A binder for this site has to cover hydrophobic patches on a largely helical surface while accommodating the glutamates and arginines among them. Burying nonpolar side chains is generally favorable, but burying a charge without a partner is costly. The target is a mobile element protein from Methanosarcinales, and the binder is a 71-residue minibinder with three helices. All structures and binding effects described here come from computational prediction, not from experiment.

Target sequence: MLNLIEYMESQIKEVETRILAAWETLKDKHYLQTIPRISDLMAAMIWAELGDVENFQHPDQIVAFAGYDPKVKKSGNKEVISGPNKRGSRLLRWVLGRAVVQAKMHNPVIKQYFMKKISEGKHYNTALCAAAKKMIRIIWSVEKNKKPFQVPT

Starting binder: HRARREDDINQFLAGARFLLRVVRPDKPARRKLRAQFRAVRAAARDLDDPDLDEILDEIDDEFDEADAEDQ

Structure prediction before any mutation:
């Protein structure tokens, strides 16, 4: 008999197949998937939560929307987050967190920024949060300017 | 096991939200997705996570909104 974990894995695979099929037809109009260590699947999920970046006036609104603002509490509080979307997105924070774990090791810009924060004496989780905010600004830049990510020389 | 289950739930919910917002499935496909979502919601019940419950309620509302748009 299938247990709950096997059922969940089956449902996730089915959904992922549909996501990737749909994203394949959309990704020509997007640039966030060009950021090292943001997969097509992650890009699709980020965009679904974020929507059009033109809905945000400044990338700090995306930072707040994803819940990286220090004043946003998670433990049962129903705080209203300022910006074009009045509710935050915990799923966006989750996807970005997964992306940052890989990017801090393998994305040249994020790795350098993360390591800079560590060298300044920041705790690991604080440095991860800073790296996530940096990634959000990169996402904003590539989508807003309609330009693929470019590795600095 | 609990951290793995939470990760799987988030993976499914992020995917379901993509399908609802971007793909916008027709009524039969949306009903199938909603049945999958309800099974995941039931599986998440013993986690007792108010933040997750809020996400689940949001997605349920989005299904209702999509149903209303079919009129």
């Amino acid at each position: 008999m299938l247990n709950l974990i096997e059922y969940m894995e089956s449902q996730i695979k089915e959904v992922e197949t549909r996501i990737l099929a749909a994203w394949e037809t959309l990704k020509d109009k997007h640039y966030l998937q060009t950021i090292p260590r943001i997969s097509d699947l992650m890009a699709a999920m980020i965009w679904a939560e974020l929507g059009d970046v033109e809905n945000f006036q400044h990338p700090d609104q995306i930072v707040a929307f994803a819940g990286y603002d220090p004043k946003v509490k998670k433990s049962g509080n129903k705080e209203v987050i300022s910006g074009p979307n009045k509710r935050g997105s915990r799923l966006l924070r989750w996807v970005l967190g997964r992306a940052v774990v890989q990017a801090k090791m393998h994305n040249p810009v994020i790795k350098q920024y993360f390591m800079k924060k560590i060298s300044e004496g920041k705790h690991y989780n604080t440095a991860l949060c800073a790296a996530a905010k940096k990634m959000i600004r990169i996402i904003w830049s590539v989508e807003k300017n309609k330009k693929p990510f470019q590795v600095p020389t | 096991h609990r951290a793995r289950r939470e990760d799987d739930i988030n993976q499914f919910l992020a995917g379901a939200r993509f399908l609802l917002r971007v793909v916008r499935p027709d009524k039969p496909a949306r009903r199938k997705l909603r049945a999958q979502f309800r099974a995941v919601r039931a599986a998440a019940r013993d986690l007792d996570d108010p933040d997750l419950d809020e996400i689940l309620d949001e997605i349920d509302d989005e299904f209702d909104e999509a149903d209303a748009e079919d009129q």

The binder's first helix supplies most of the interface, running from the target's Ile12 and Trp94 to its Trp23 and Ala48. The second helix lies along the target's N-terminal helix, and the third offers acidic side chains to target Arg87 and Arg90. Each round is compared with the incumbent, the best design so far.

Round 1 puts tyrosine in place of Leu19 in the binder's first helix, and the variant is predicted to bind worse. Leucine nestles against target Val15, Arg18 and Ile19, whereas tyrosine keeps only Arg18. Salt bridges from binder Asp51 and Glu54 to target Arg90 also disappear. A flat ring probably fits this aliphatic surface less well than a branched chain.

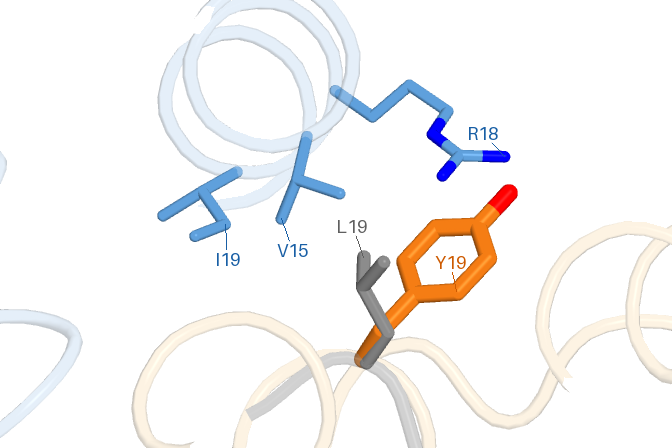
Tyrosine in place of binder Leu19 near target Val15, Arg18 and Ile19, with old side chains gray, new ones orange and target residues blue in the close-ups. The close-ups each come from a single predicted structure, whose polar contacts are dashed; a bond that most other predictions lack is treated as absent in the text.

Round 2 combines glutamine in place of Gly15, isoleucine in place of Gln36 and tryptophan in place of Val40, and it underperforms in silico. The new glutamine hydrogen-bonds to the backbone of target Ile12, and the tryptophan reaches that residue too. However, isoleucine cannot make Gln36's hydrogen bonds to target Gln11 and Glu14, and binder Gln11 loses its bond to target Glu16. The polar losses may outweigh the added surface, though no replacement is tested alone.

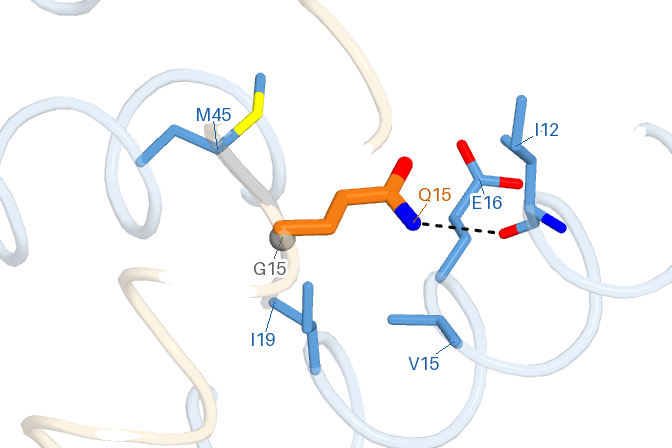
Glutamine in place of binder Gly15, with target Ile12, Val15, Glu16, Ile19 and Met45.

With valine in place of Asp7, tryptophan in place of Ile9 and tryptophan in place of Leu19, round 3 is predicted to bind far worse. Asp7's hydrogen bond to target Trp94 and salt bridge to Arg98 are gone, and the valine meets target Ile5 and Met8 instead, suggesting a shifted pose. Binder Trp9 leans on target Met8, while Trp19, like the earlier tyrosine, retains only target Arg18.

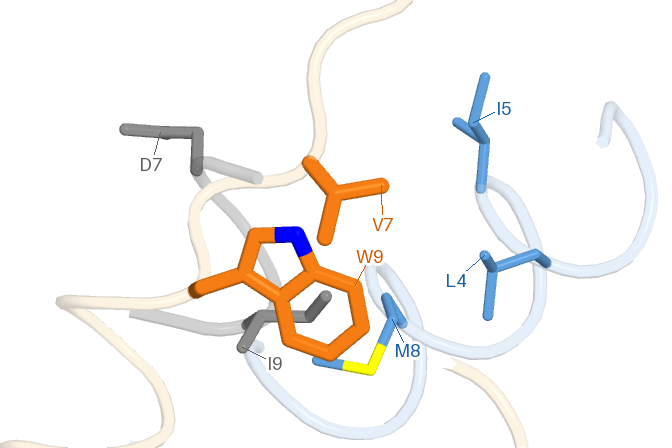
Valine in place of binder Asp7 and tryptophan in place of Ile9 near target Leu4, Ile5 and Met8, with the old binder superimposed on the new pose.

Round 4 tries glutamate in place of Asp8, glutamate in place of Pro50 and phenylalanine in place of Leu52, leaving predicted binding essentially unchanged. Binder Glu8 still touches target Ile12 and still holds a negative charge near target Glu9. In the third helix, position 50 stays clear of the target, and Phe52 meets target Arg90 without evident benefit.

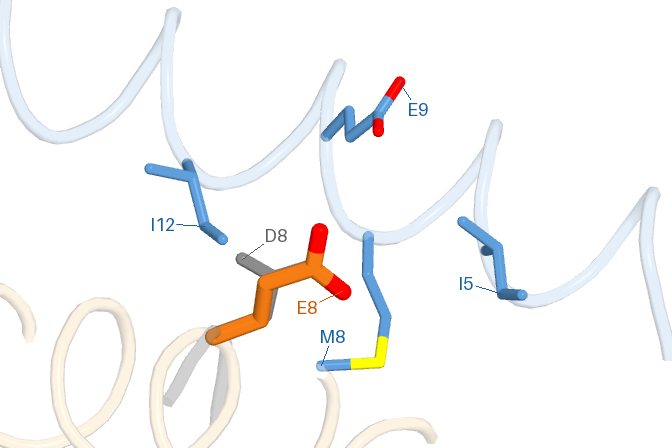
Glutamate in place of binder Asp8, with target Ile5, Met8, Glu9 and Ile12.

Leucine in place of Asn10 and glutamine in place of Asp49, in round 5, are predicted to improve binding, and this design becomes the incumbent. Asparagine lies against target Leu91 and Trp94, and leucine rests on Trp94. Binder position 49, in a loop, has no lasting contact either way. A nonpolar partner for the indole ring is a plausible explanation, but removing the loop's charge may also contribute.

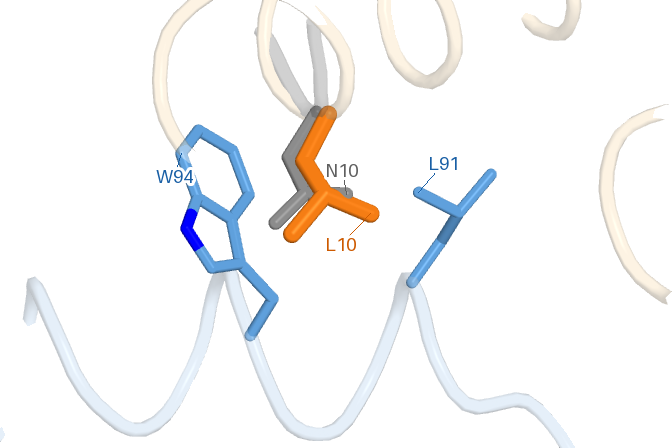
Leucine in place of binder Asn10, beside target Leu91 and Trp94.

Round 6 introduces tyrosine in place of Phe18 and isoleucine in place of Val22, and the pair underperforms badly in silico. Phe18 occupies a pocket lined by target Ile19, Ala22, Trp23, Ala44 and Ala48. Tyrosine gains a hydrogen bond to the Trp23 backbone but loses Ala22, while isoleucine keeps valine's contacts with target Trp47 and Ala48. Both side chains are slightly larger, so this region may have little spare room.

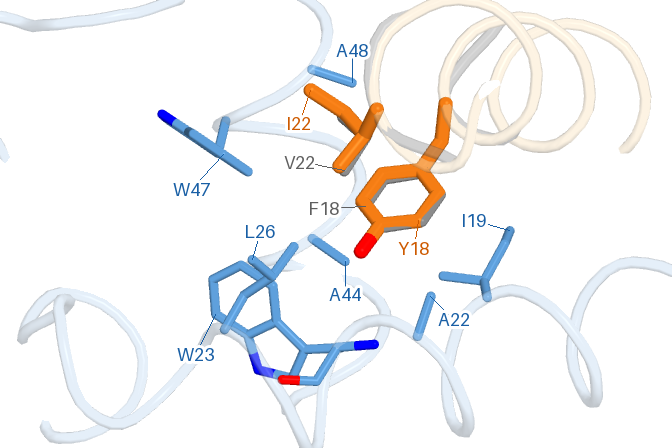
Tyrosine in place of binder Phe18 and isoleucine in place of Val22, among target Ile19, Ala22, Trp23, Trp47 and Ala48.

In round 7, serine in place of Ala16 is predicted to impair binding. Both residues only graze target Val15, so the contacts offer no explanation. Serine's lower helix propensity could make the binder's first helix less stable.

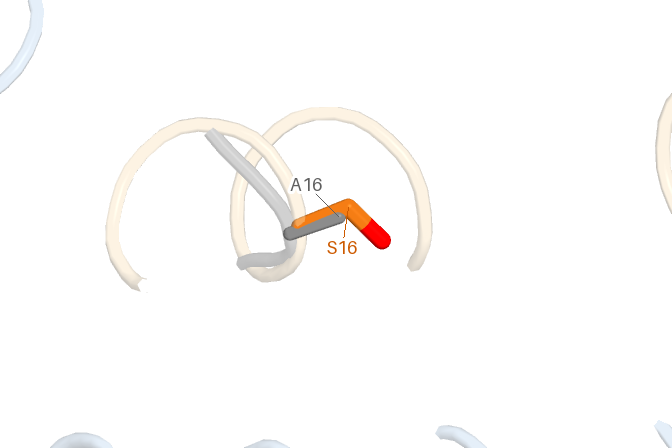
Serine in place of binder Ala16, with no target residue near enough to be drawn.

Phenylalanine in place of Leu10, in round 8, performs about as well as the incumbent in silico. The ring spans target Leu91 as well as Trp94, but the wider reach brings no advantage, and leucine stays.

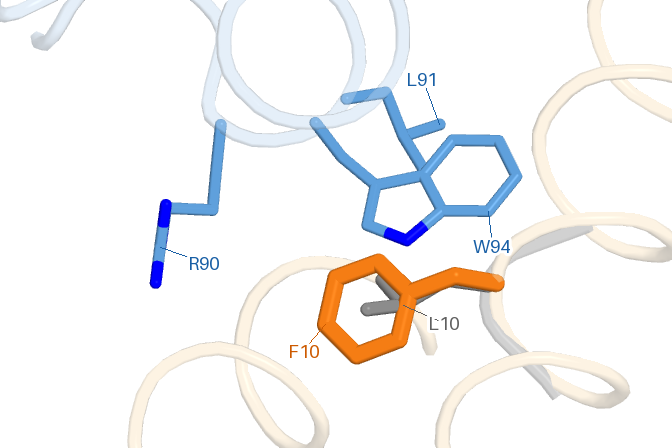
Phenylalanine in place of binder Leu10, with target Arg90, Leu91 and Trp94.

Round 9 sets aspartate in place of Arg5, with no appreciable effect on predicted binding. Arginine lies along target Ile5, which the shorter aspartate scarcely reaches. Neither forms a salt bridge with the target, which may be why reversing the charge is tolerated.

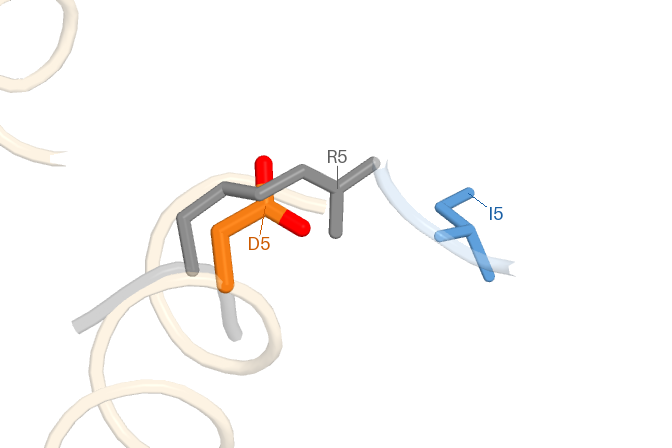
Aspartate in place of binder Arg5, next to target Ile5.

Round 10 brings glutamine in place of Leu13, arginine in place of Lys32 and glutamine in place of Glu58, and the design is predicted to bind worse. Binder Gln13 presents a polar amide to target Leu91, and Arg32 fails to keep lysine's salt bridge with target Glu14. Position 58 only brushes target Arg87 before and after. Either of the first two replacements could account for the decline.

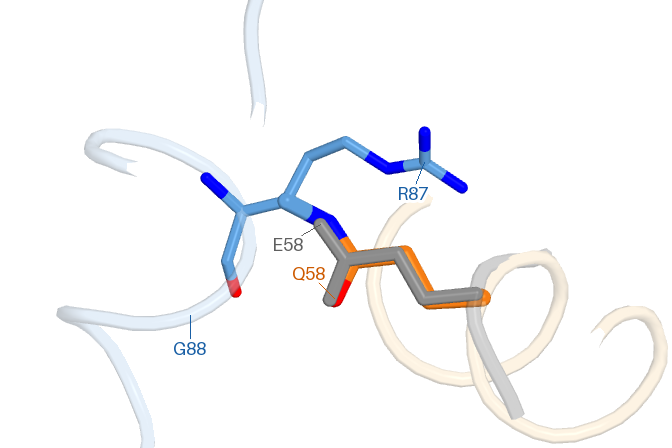
Glutamine in place of binder Glu58, near target Arg87 and Gly88.

With glycine in place of Ala39 in the second helix, round 11 outperforms the incumbent in silico and succeeds it. Most of the contact with target Tyr7 goes with the methyl group, and binder Ala43 leaves target Leu4. Meanwhile binder Arg5 gains target Leu4, and Val40 takes over from Gln36 in lying against target Gln11. Glycine usually destabilizes helices, so the gain may reflect a resettling of the binder, though the contacts do not establish this.

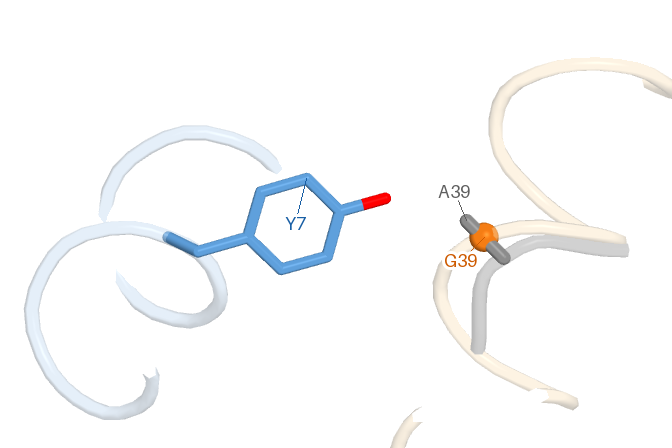
Glycine in place of binder Ala39, facing target Tyr7.

Round 12 tests isoleucine in place of Leu10, methionine in place of Gln11 and serine in place of Ala14, which together are predicted to impair binding severely. Methionine reaches target Leu41 and Met45 but cannot supply glutamine's hydrogen bond to target Glu16, possibly leaving that carboxylate covered and unsatisfied. Serine brings a hydroxyl to nonpolar Met45, and isoleucine keeps target Trp94 but not Leu91. Binder Phe18 also slips from target Trp23. The individual effects cannot be separated.

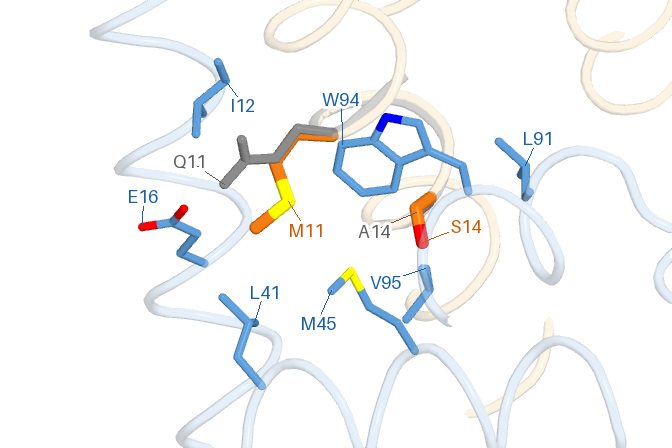
Methionine in place of binder Gln11 and serine in place of Ala14, with target Ile12, Glu16, Leu41, Met45 and Trp94.

Lysine in place of Arg21 underperforms in silico in round 13. Arginine hydrogen-bonds to the backbone of target Ala48, whereas lysine finds no stable partner. Since the charge is preserved, the reach and hydrogen-bonding geometry of the guanidinium group appear to matter.

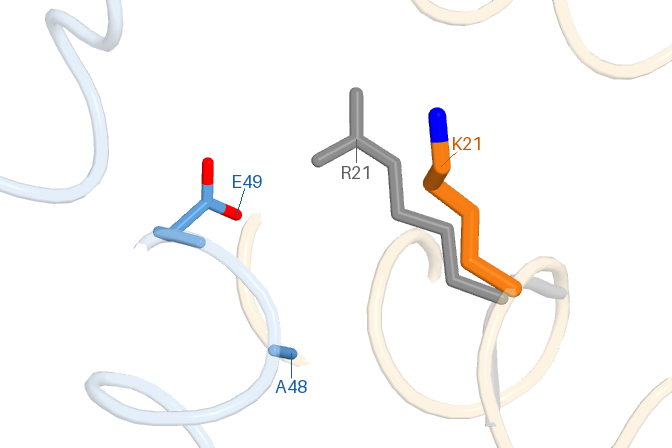
Lysine in place of binder Arg21, near target Ala48 and Glu49.

Round 14 places glutamine in place of His1, leucine in place of Asp8 and alanine in place of Ile9; the result is predicted to bind better and becomes the incumbent. Aspartate touches target Met8 and Ile12, and leucine extends that contact to Ile5 and Glu9 while removing an acid from an acidic neighborhood. Binder Gln1 and Ala9 only skim the target. Leucine offers the likeliest explanation, consistent with glutamate's lack of benefit here, but it is not isolated.

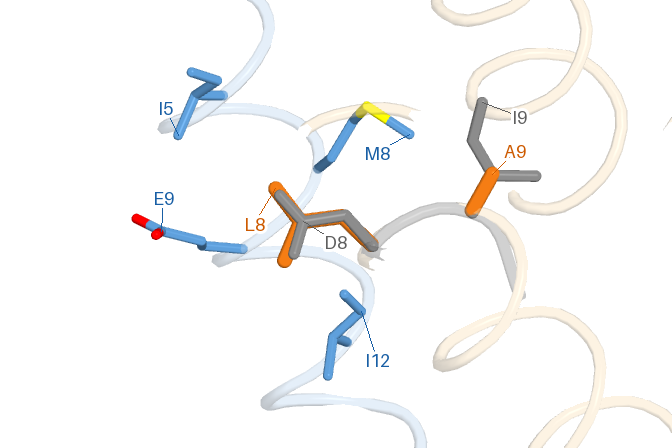
Leucine in place of binder Asp8 and alanine in place of Ile9, with target Ile5, Met8, Glu9 and Ile12.

In round 15, glutamine in place of Arg4 makes little difference to predicted binding, so arginine remains. The contact with target Ile5 survives, but the salt bridge to Glu9 does not. An ion pair near the end of a helix may add little because water competes for both charges.

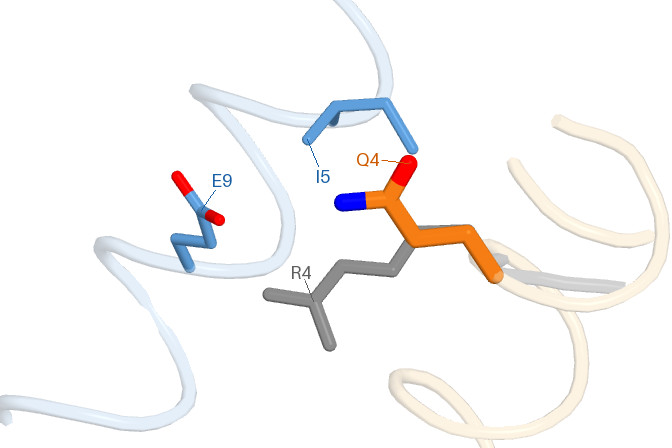
Glutamine in place of binder Arg4, beside target Ile5 and Glu9.

Round 16, with isoleucine in place of Leu33 in the second helix, is predicted to bind worse. Leucine sits at the fringe of target Val15 and Arg18, and isoleucine presses more closely on Arg18, but binder Arg21 loses a salt bridge to target Glu49. The β-branched side chain may disturb how the binder's helices fit together.

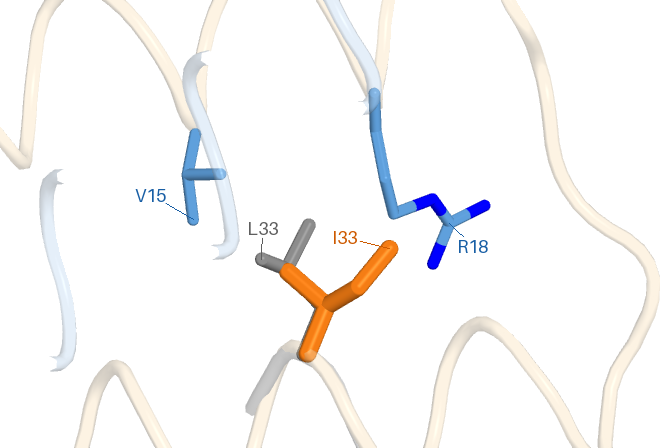
Isoleucine in place of binder Leu33, near target Val15 and Arg18.

Phenylalanine in place of Leu8 and glycine in place of Arg21, in round 17, underperform by a wide margin in silico. Phenylalanine touches the same target residues as leucine. Glycine forfeits both the hydrogen bond to target Ala48 and the salt bridge to Glu49, and binder Glu54 loses its pairing with target Arg90. The lysine result points toward position 21, although a cost from the larger ring cannot be excluded.

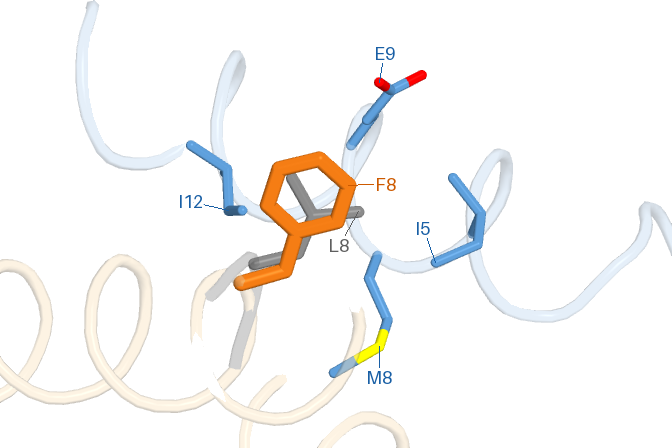
Phenylalanine in place of binder Leu8, with target Ile5, Met8, Glu9 and Ile12.

The best design is therefore that of round 14, carrying Gln1, Leu8, Ala9, Leu10, Gly39 and Gln49. It is predicted to bind far better than the starting binder, and its interface is modelled with confidence.

Final binder: QRARREDLALQFLAGARFLLRVVRPDKPARRKLRAQFRGVRAAARDLDQPDLDEILDEIDDEFDEADAEDQ

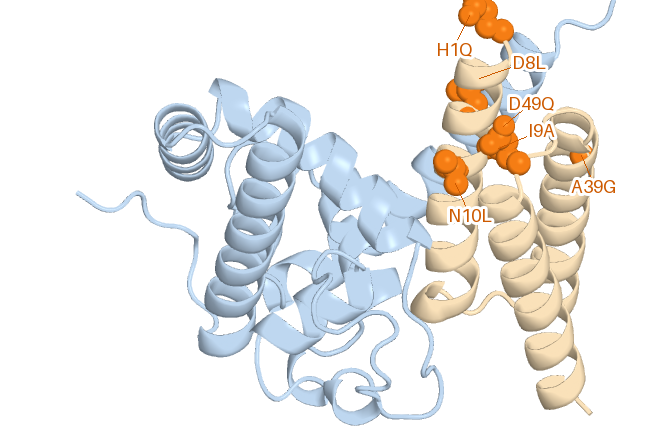
The final complex, with the target pale blue, the binder pale orange and side chains that differ from the start as orange spheres.

For this target, the predictions favor a first helix with closely fitted nonpolar side chains. Binder Leu8 covers the patch around target Met8 and Ile12, leucine or phenylalanine at position 10 meets Trp94, and Leu19 fits Val15 and Ile19. Binder Phe18 fills the pocket beside target Trp23, with Val22 against Trp47 and Ala48. On the second helix, glycine is preferred to alanine opposite target Tyr7.

The favored designs also retain specific polar partners: binder Arg21 for the target's Ala48 backbone and Glu49, Asp7 for Arg98, Gln11 for Glu16, Gln36 for the target's Gln11 and Glu14, and Asp51 and Glu54 for Arg90. Of these, only Arg21 is tested alone. The charges at binder positions 4 and 5 appear to matter little.

The predictions argue against aromatic rings at binder position 19, enlarging positions 18 and 22 together, shortening Arg21, serine at 16 and isoleucine at 33. They also disfavor combinations that trade hydrogen bonds for nonpolar surface, even when the new side chain touches more of the target.